Side-chain edits in a minibinder against the LeuA allosteric domain

The target was a 2-isopropylmalate synthase LeuA allosteric (dimerisation) domain-containing protein from the Terrabacteria group.

Target sequence: MSARLKLEDVHCTVDGLVTVARVRLSHRGRSASGTASARTTEGIWRHVVAEAALSAVREIIDGNLDVTLDAVAEVGSGRHPIIVVTMAMGRGRNEVFLSGTASLQGDRVAAVAKAVLHGLNRWVEPFLAIAASSSSVGPRPSGPLPRIRSN

Starting binder sequence: SLSIEELVKKAEEKQAEIRKVAVEKIKEGKDAMEIAQFLVDKADYIEAIFPEEYNEDLFADMNYDFVSSVIEEALSYQKYIKLKNQ

The two are predicted to dock like this:
């Protein structure tokens, strides 16, 4: 819980001209918001919400996360549809492709933002750990060495 | 009945079977969202492995990570093919 971003609020307004979204995130008492907008077209609200979520992530990590949104879709048949988000992250001269997913139970707007966070969580955790380490520091489990004592 | 470890292993074996078919679709150039729909349609087979008490949380974690992993593979492969053909 405290090591991951918390989704505090998602708001999306759609009219005949402009779709606008705002996402608010928190982490250990810090809060940040992201916004996005686009000309209203069929289904664009998913992309606009995802862009707002990505903007909020960039704000809360206080860093340059070189990630671009690729696609957002509702996927599934039967009883458990999901949101799928795809993204591309720049790593030097290479790209890494990311995907996040979330359940479409209940609030569809929040589901889009949650899918973005799901795809980014493992990539933003180091930034969050660095920011938090200016206070107190928990364990750093990157690459735990096995303790080998033969008996 | 099977232990949790045995259930996870069976689920992973089914995911491996499903992934083989998904890789064929990736090589055919299917869109990433078409791949996602295929994976979600097959999730019921994996869900059926788990007893009721286990399948909500454990299945969800395995399924979301599995779907995302296969989608990432599809996107990487399609970029590789695009670069190779240019």

All structures and effects on binding described here came from computation, not from experiment.

1. The first mutant carried p.Glu47Ser in binder helix 2, where the glutamate grazed target His80. The edit was predicted to be neutral, and the starting design remained the current lead. Serine made the same marginal contact, suggesting that the glutamate contributed little in this design.

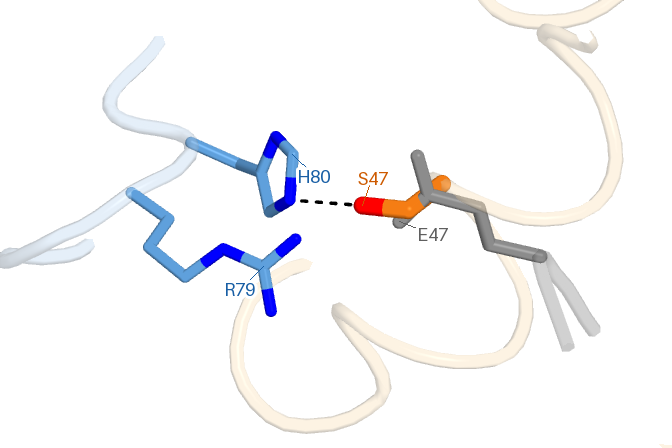
Binder p.Glu47Ser beside target Arg79 and His80, with the old side chain gray, the new one orange and target residues blue. Dashes in these pictures mark polar contacts in a single prediction; the text goes by what most predictions agree on, which may be fewer bonds.

2. The edits p.Ala36Met and p.Ser76Phe replaced a helix 2 alanine resting on target Val75 and a helix 3 serine just reaching target Phe97. This mutant ranked far lower and was dropped. It could not be placed on the target with confidence, so crowding by either larger side chain was only a possible explanation.

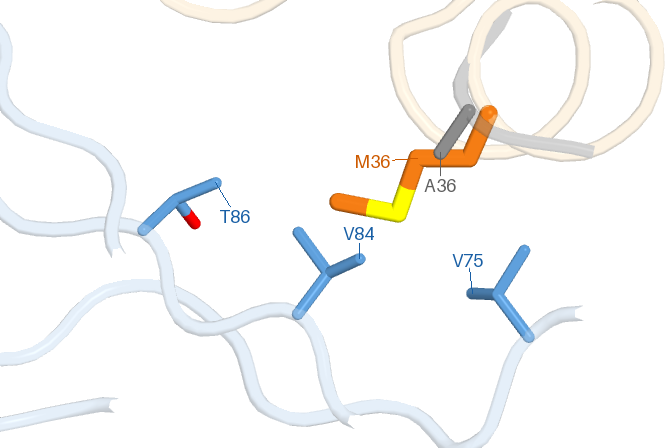
Binder p.Ala36Met, laid onto the earlier design's pose, with target Val75, Val84 and Thr86.

3. With p.Ser76Asn, only the serine that skimmed target Phe97 was changed. The mutant was predicted to bind better and became the current lead. Asn76 lay against Phe97 and hydrogen-bonded to its backbone, probably because the longer amide could reach a strand that serine could not. Binder Tyr64 also gained contact with target Ala102 and His118, and binder Ser68 bonded to the backbone of target Thr101.

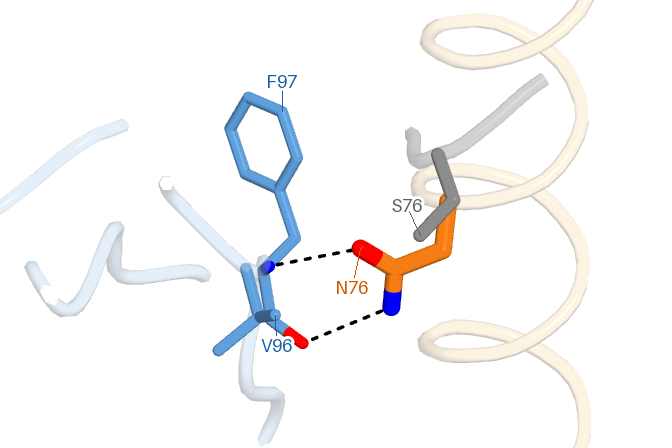
Binder p.Ser76Asn with target Val96 and Phe97.

4. In helix 2, p.Gln37Lys replaced a glutamine that touched target Val75 and hydrogen-bonded to the backbone of target Gly76. The ranking hardly moved, and the edit was not kept. Lysine only brushed Val75, but a new salt bridge between binder Glu47 and target Arg79 may have offset the loss.

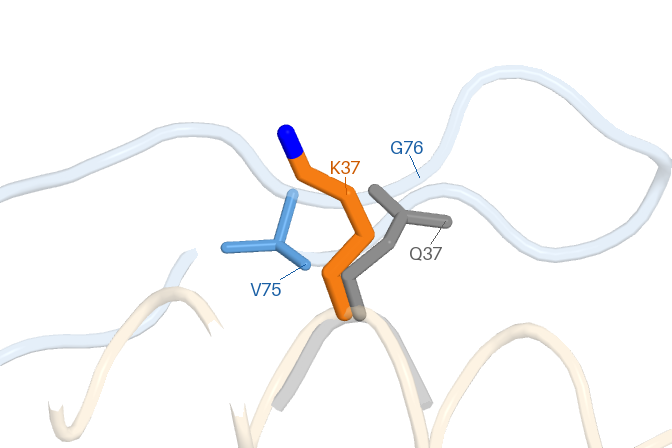
Binder p.Gln37Lys with target Val75 and Gly76.

5. The edit p.Val67Ile enlarged a helix 3 side chain lying against target Thr101. Predicted binding was essentially unchanged, and valine stayed. Isoleucine leaned on target Ile82 instead, while binder Tyr64 lost some of its contacts, apparently an even trade.

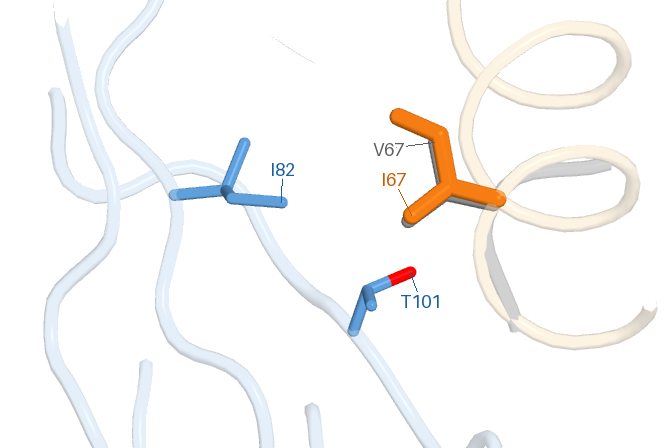
Binder p.Val67Ile with target Ile82 and Thr101.

6. In helix 3, p.Tyr64Leu removed a tyrosine that lay across target Ala102, Ser103 and His118 and hydrogen-bonded to the Ser103 backbone. The mutant came out ahead in the prediction and became the current lead. Leu64 nestled against target Ile82, Thr101 and Ala102, keeping the hydrogen bond from its own backbone to Thr101, and binder Glu47 paired with target Arg79. A better nonpolar fit near Ile82 may have outweighed the hydrogen bonds lost here and at binder Ser68.

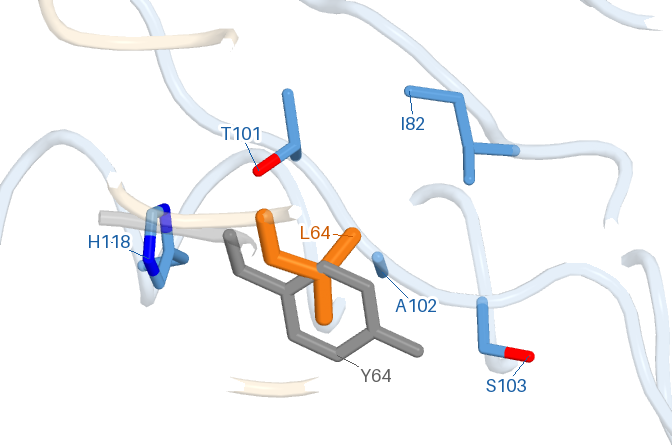
Binder p.Tyr64Leu with target Ile82, Thr101, Ala102, Ser103 and His118.

7. Together, p.Leu64Asp and p.Asn76Ser changed the leucine on target Ile82, Thr101 and Ala102 and the asparagine bonded to target Phe97. The pair was predicted to weaken binding and was discarded. Asp64 hydrogen-bonded to Thr101 and touched target His118 but left Ile82, while Ser76 lost the bond to Phe97. Both losses were plausible causes, and the aspartate's share could not be separated.

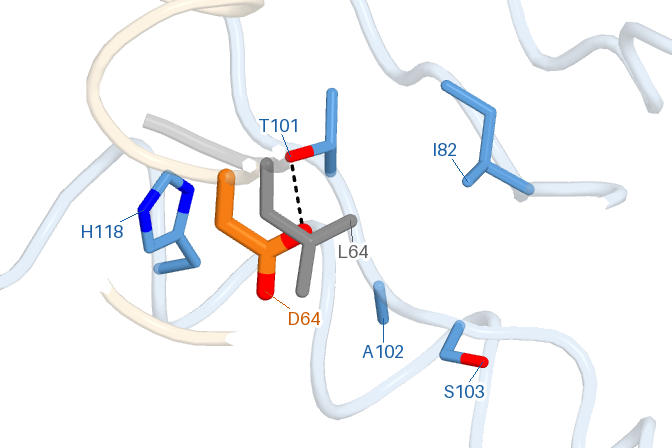
Binder p.Leu64Asp with target Ile82, Thr101, Ala102 and His118.

8. The edits p.Gln37Ala and p.Ile71Val shortened a glutamine bonded to the backbone of target Gly76 and a helix 3 isoleucine resting on target Ser99. This mutant ranked higher, and both edits passed into the current lead. Ala37 scarcely reached target Val75, whereas Val71 met target Val84 as well as Ser99, and binder Lys79 gained a salt bridge to target Glu95. Smaller side chains may have let the helices settle better on the sheet, though neither edit was tested alone.

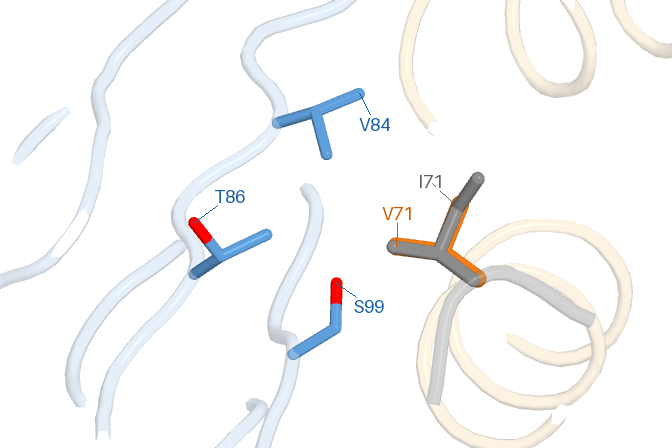
Binder p.Ile71Val with target Val84, Thr86 and Ser99.

9. The next mutant combined p.Val40Tyr, at a helix 2 valine touching target Val75 and Ile82, with p.Asn76Glu, at the asparagine on target Phe97. It was predicted to bind far worse and was set aside. Tyr40 hydrogen-bonded to the backbone of target His80 but left Val75, and Glu76 kept the backbone bond to Phe97 without the packing. Binder Glu47 also lost its links to target Arg79 and His80, so the cost may have been spread over several sites.

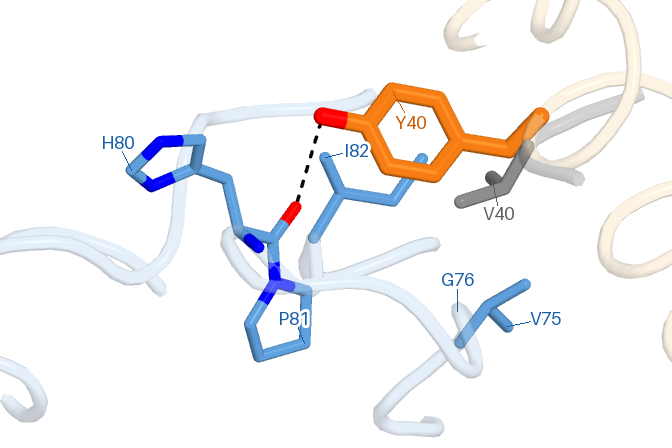
Binder p.Val40Tyr with target Val75, His80 and Ile82.

10. Pairing p.Ala36Val with p.Val40Tyr enlarged two binder residues, a helical turn apart, that both rested on target Val75. The mutant fell far behind in the prediction and was not kept. Val36 added target Val84, which binder Met33 lost, and Tyr40 added target Gly76 and His80. The extra contacts probably came with more bulk than this face of helix 2 could accommodate.

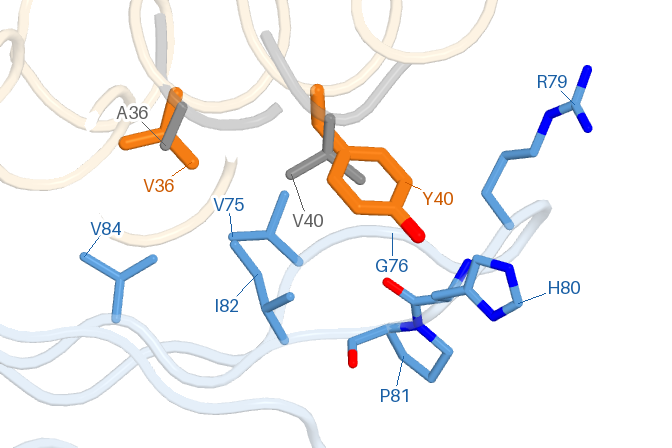
Binder p.Val40Tyr and p.Ala36Val with target Val75, Gly76, His80, Ile82 and Val84.

11. The edits p.Ala60Glu, in helix 3, and p.Gln86Asn, at the binder's C terminus, changed residues with no lasting target contact. They were predicted to be neutral and were not adopted. Glu60 hydrogen-bonded to target Ser103, while Asn86 remained unengaged. A peripheral bond that competes with water may have been worth little.

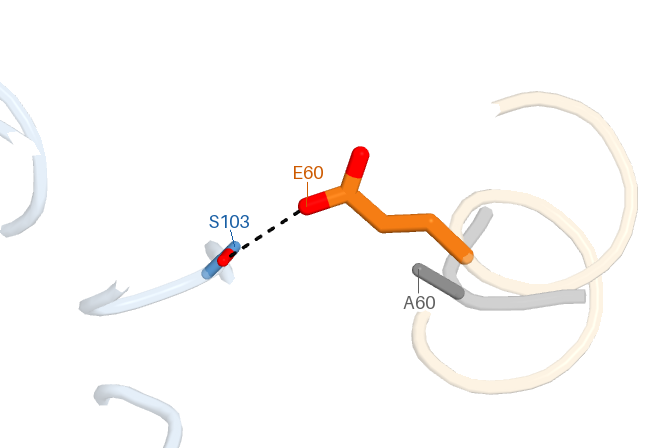
Binder p.Ala60Glu with target Ser103.

12. On its own, p.Val40Tyr replaced the valine seated on target Val75 and Ile82. It was predicted to be deleterious, and valine was retained. Tyrosine kept both partners, reached target Gly76 and bonded to the backbone of target His80, but binder Glu47 lost its hydrogen bond to His80. The ring thus carried a cost by itself, perhaps by crowding the target loop.

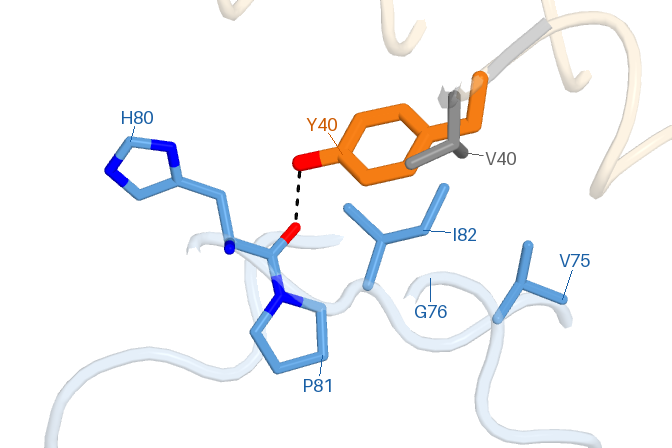
Binder p.Val40Tyr with target Val75, Gly76, His80, Pro81 and Ile82.

13. This mutant joined p.Asp41Glu, at a helix 2 residue without a stable target partner, to p.Ser68Ala, at a helix 3 serine against target Ser99 and Gly100. It ranked about level with the current lead, which stood. Glu41 found no partner either, and Ala68 still touched Ser99, suggesting that the serine hydroxyl was dispensable.

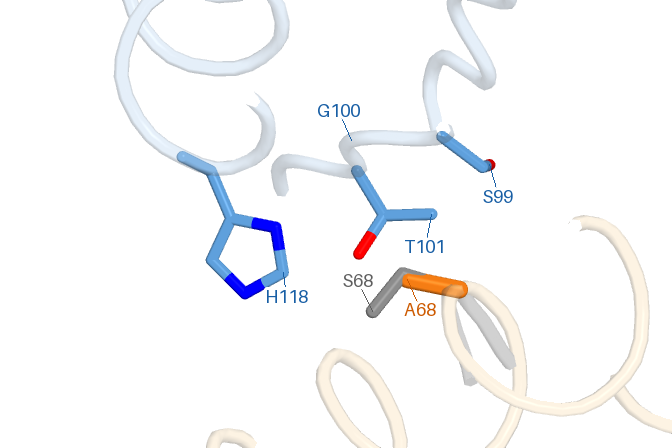
Binder p.Ser68Ala with target Ser99, Gly100, Thr101 and His118.

14. In helix 2, p.Met33Phe replaced a methionine lying on target Ala73 and Val84. Binding was predicted to be much the same, and methionine stayed. The ring kept both contacts and extended to target Ala71 and Thr86. This patch seemed to accept either hydrophobic residue without rewarding wider coverage.

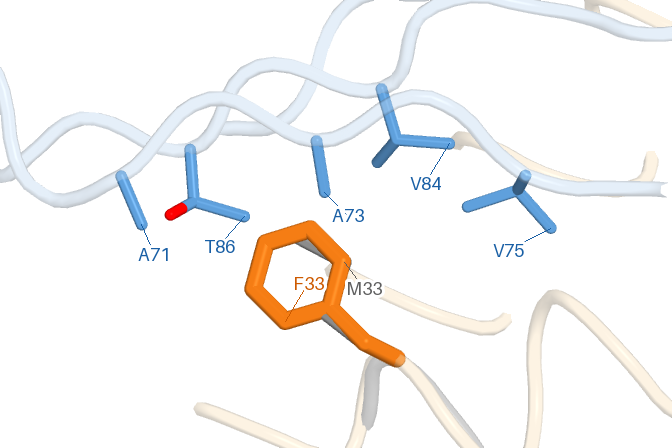
Binder p.Met33Phe with target Ala71, Ala73, Val84 and Thr86.

15. The edit p.Lys79Asn removed a helix 3 lysine that rested on target Phe97 and held target Glu95 through a salt bridge and a backbone hydrogen bond. It was predicted to be neutral and was not carried forward. Asparagine kept only the Phe97 contact, implying that the polar links to Glu95 added little.

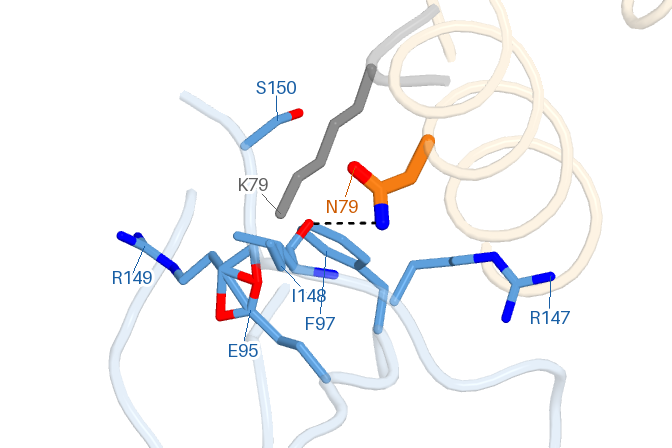
Binder p.Lys79Asn with target Glu95 and Phe97.

16. The edits p.Ala36Val and p.Glu56His changed the alanine on target Val75 and a glutamate with no persistent target contact. The mutant ranked lower and was dropped. Val36 again reached target Val84 as binder Met33 lost it, and His56 remained unengaged. Crowding by the branched valine was the likelier cause, although an effect of His56 could not be excluded.

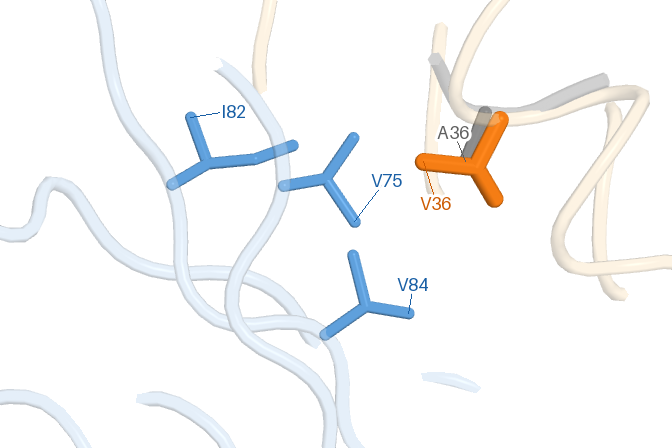
Binder p.Ala36Val with target Val75, Ile82 and Val84.

17. In helix 3, p.Asp65Tyr and p.Lys79Arg replaced an aspartate hydrogen-bonded to target His118 and the lysine on target Glu95 and Phe97. The prediction showed little difference, and neither edit was kept. Tyr65 only grazed target Thr101 and His118, while Arg79 preserved the lysine's interactions. Either the His118 bond mattered little or arginine made up for it.

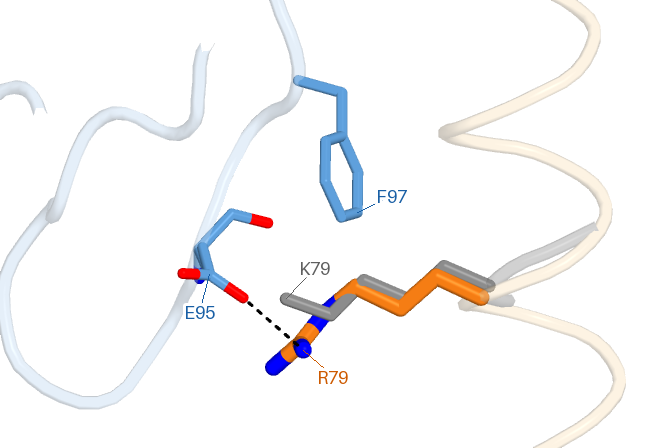
Binder p.Lys79Arg with target Glu95 and Phe97.

18. The adjacent helix 3 edits p.Leu75Trp and p.Asn76Trp replaced a leucine on target Thr86 and Phe97 and the asparagine bonded to the Phe97 backbone. The mutant was predicted to bind worse and was rejected. Trp75 reached target Asp70 and bonded to the backbone of target Met87, but Trp76 lost the bond to Phe97, and binder Lys79 lost its salt bridge. The two large rings may have shifted this end of the helix.

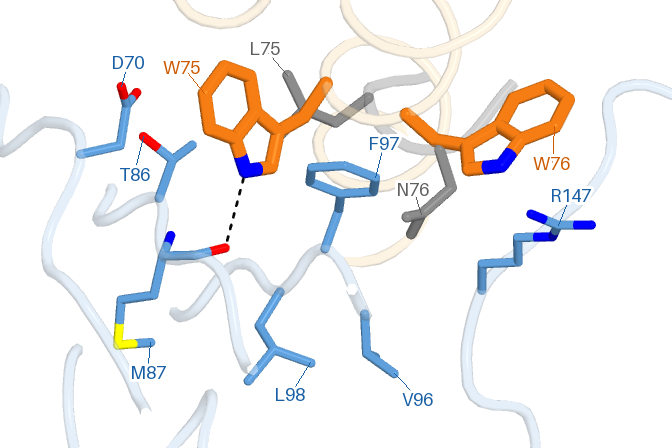
Binder p.Leu75Trp and p.Asn76Trp with target Asp70, Thr86, Met87 and Phe97.

19. The single edit p.Leu75Tyr changed the same leucine on target Thr86 and Phe97. It came out behind in the prediction, and leucine stayed. Tyrosine hydrogen-bonded to target Asp70 and added target Met87 and Leu98, but binder Val67 and Ser68 lost packing on the strand, and the salt bridge from binder Lys79 broke. Making room for the ring probably disturbed the seating of helix 3.

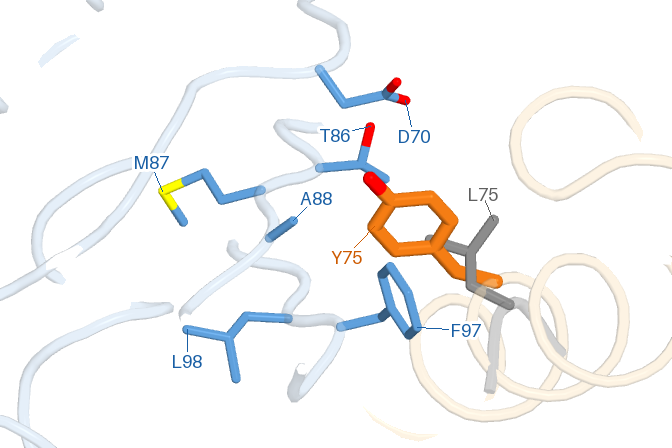
Binder p.Leu75Tyr with target Asp70, Thr86, Met87, Phe97 and Leu98.

The best design overall was mutant 8, carrying p.Gln37Ala, p.Tyr64Leu, p.Ile71Val and p.Ser76Asn. It was predicted to bind far better than the starting design, and its interface was modelled with confidence.

Final binder sequence: SLSIEELVKKAEEKQAEIRKVAVEKIKEGKDAMEIAAFLVDKADYIEAIFPEEYNEDLFADMNLDFVSSVVEEALNYQKYIKLKNQ

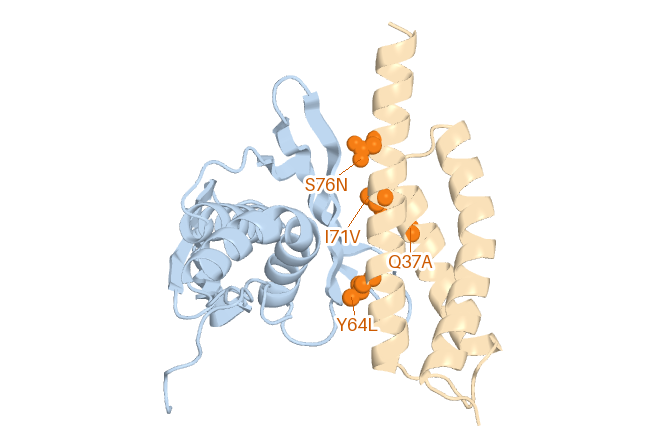
The whole final complex, with the target pale blue, the binder pale orange and side chains that differ from the start as orange spheres.

The predictions favored two helices laid against the target's strands through compact side chains. On binder helix 2, this meant methionine or phenylalanine at 33, alanine at 36 and valine at 40, covering target Ala73, Val75, Ile82 and Val84. On helix 3, the clearest preferences were leucine at 64 beside target Ile82, leucine at 75 on target Thr86 and Phe97, and asparagine at 76 for the Phe97 backbone. Binder Ala37 and Val71 were favored as a pair. Binder Glu72 engaged the backbone of target Ser99 and the charge of target Arg122, but was never varied. Adding or removing polar contacts at binder positions 60, 65 and 79 made little predicted difference. The main thing to avoid was added bulk where the fit seemed close: tyrosine at binder position 40 or 75, and probably anything larger than alanine at 36, even when it brought new contacts.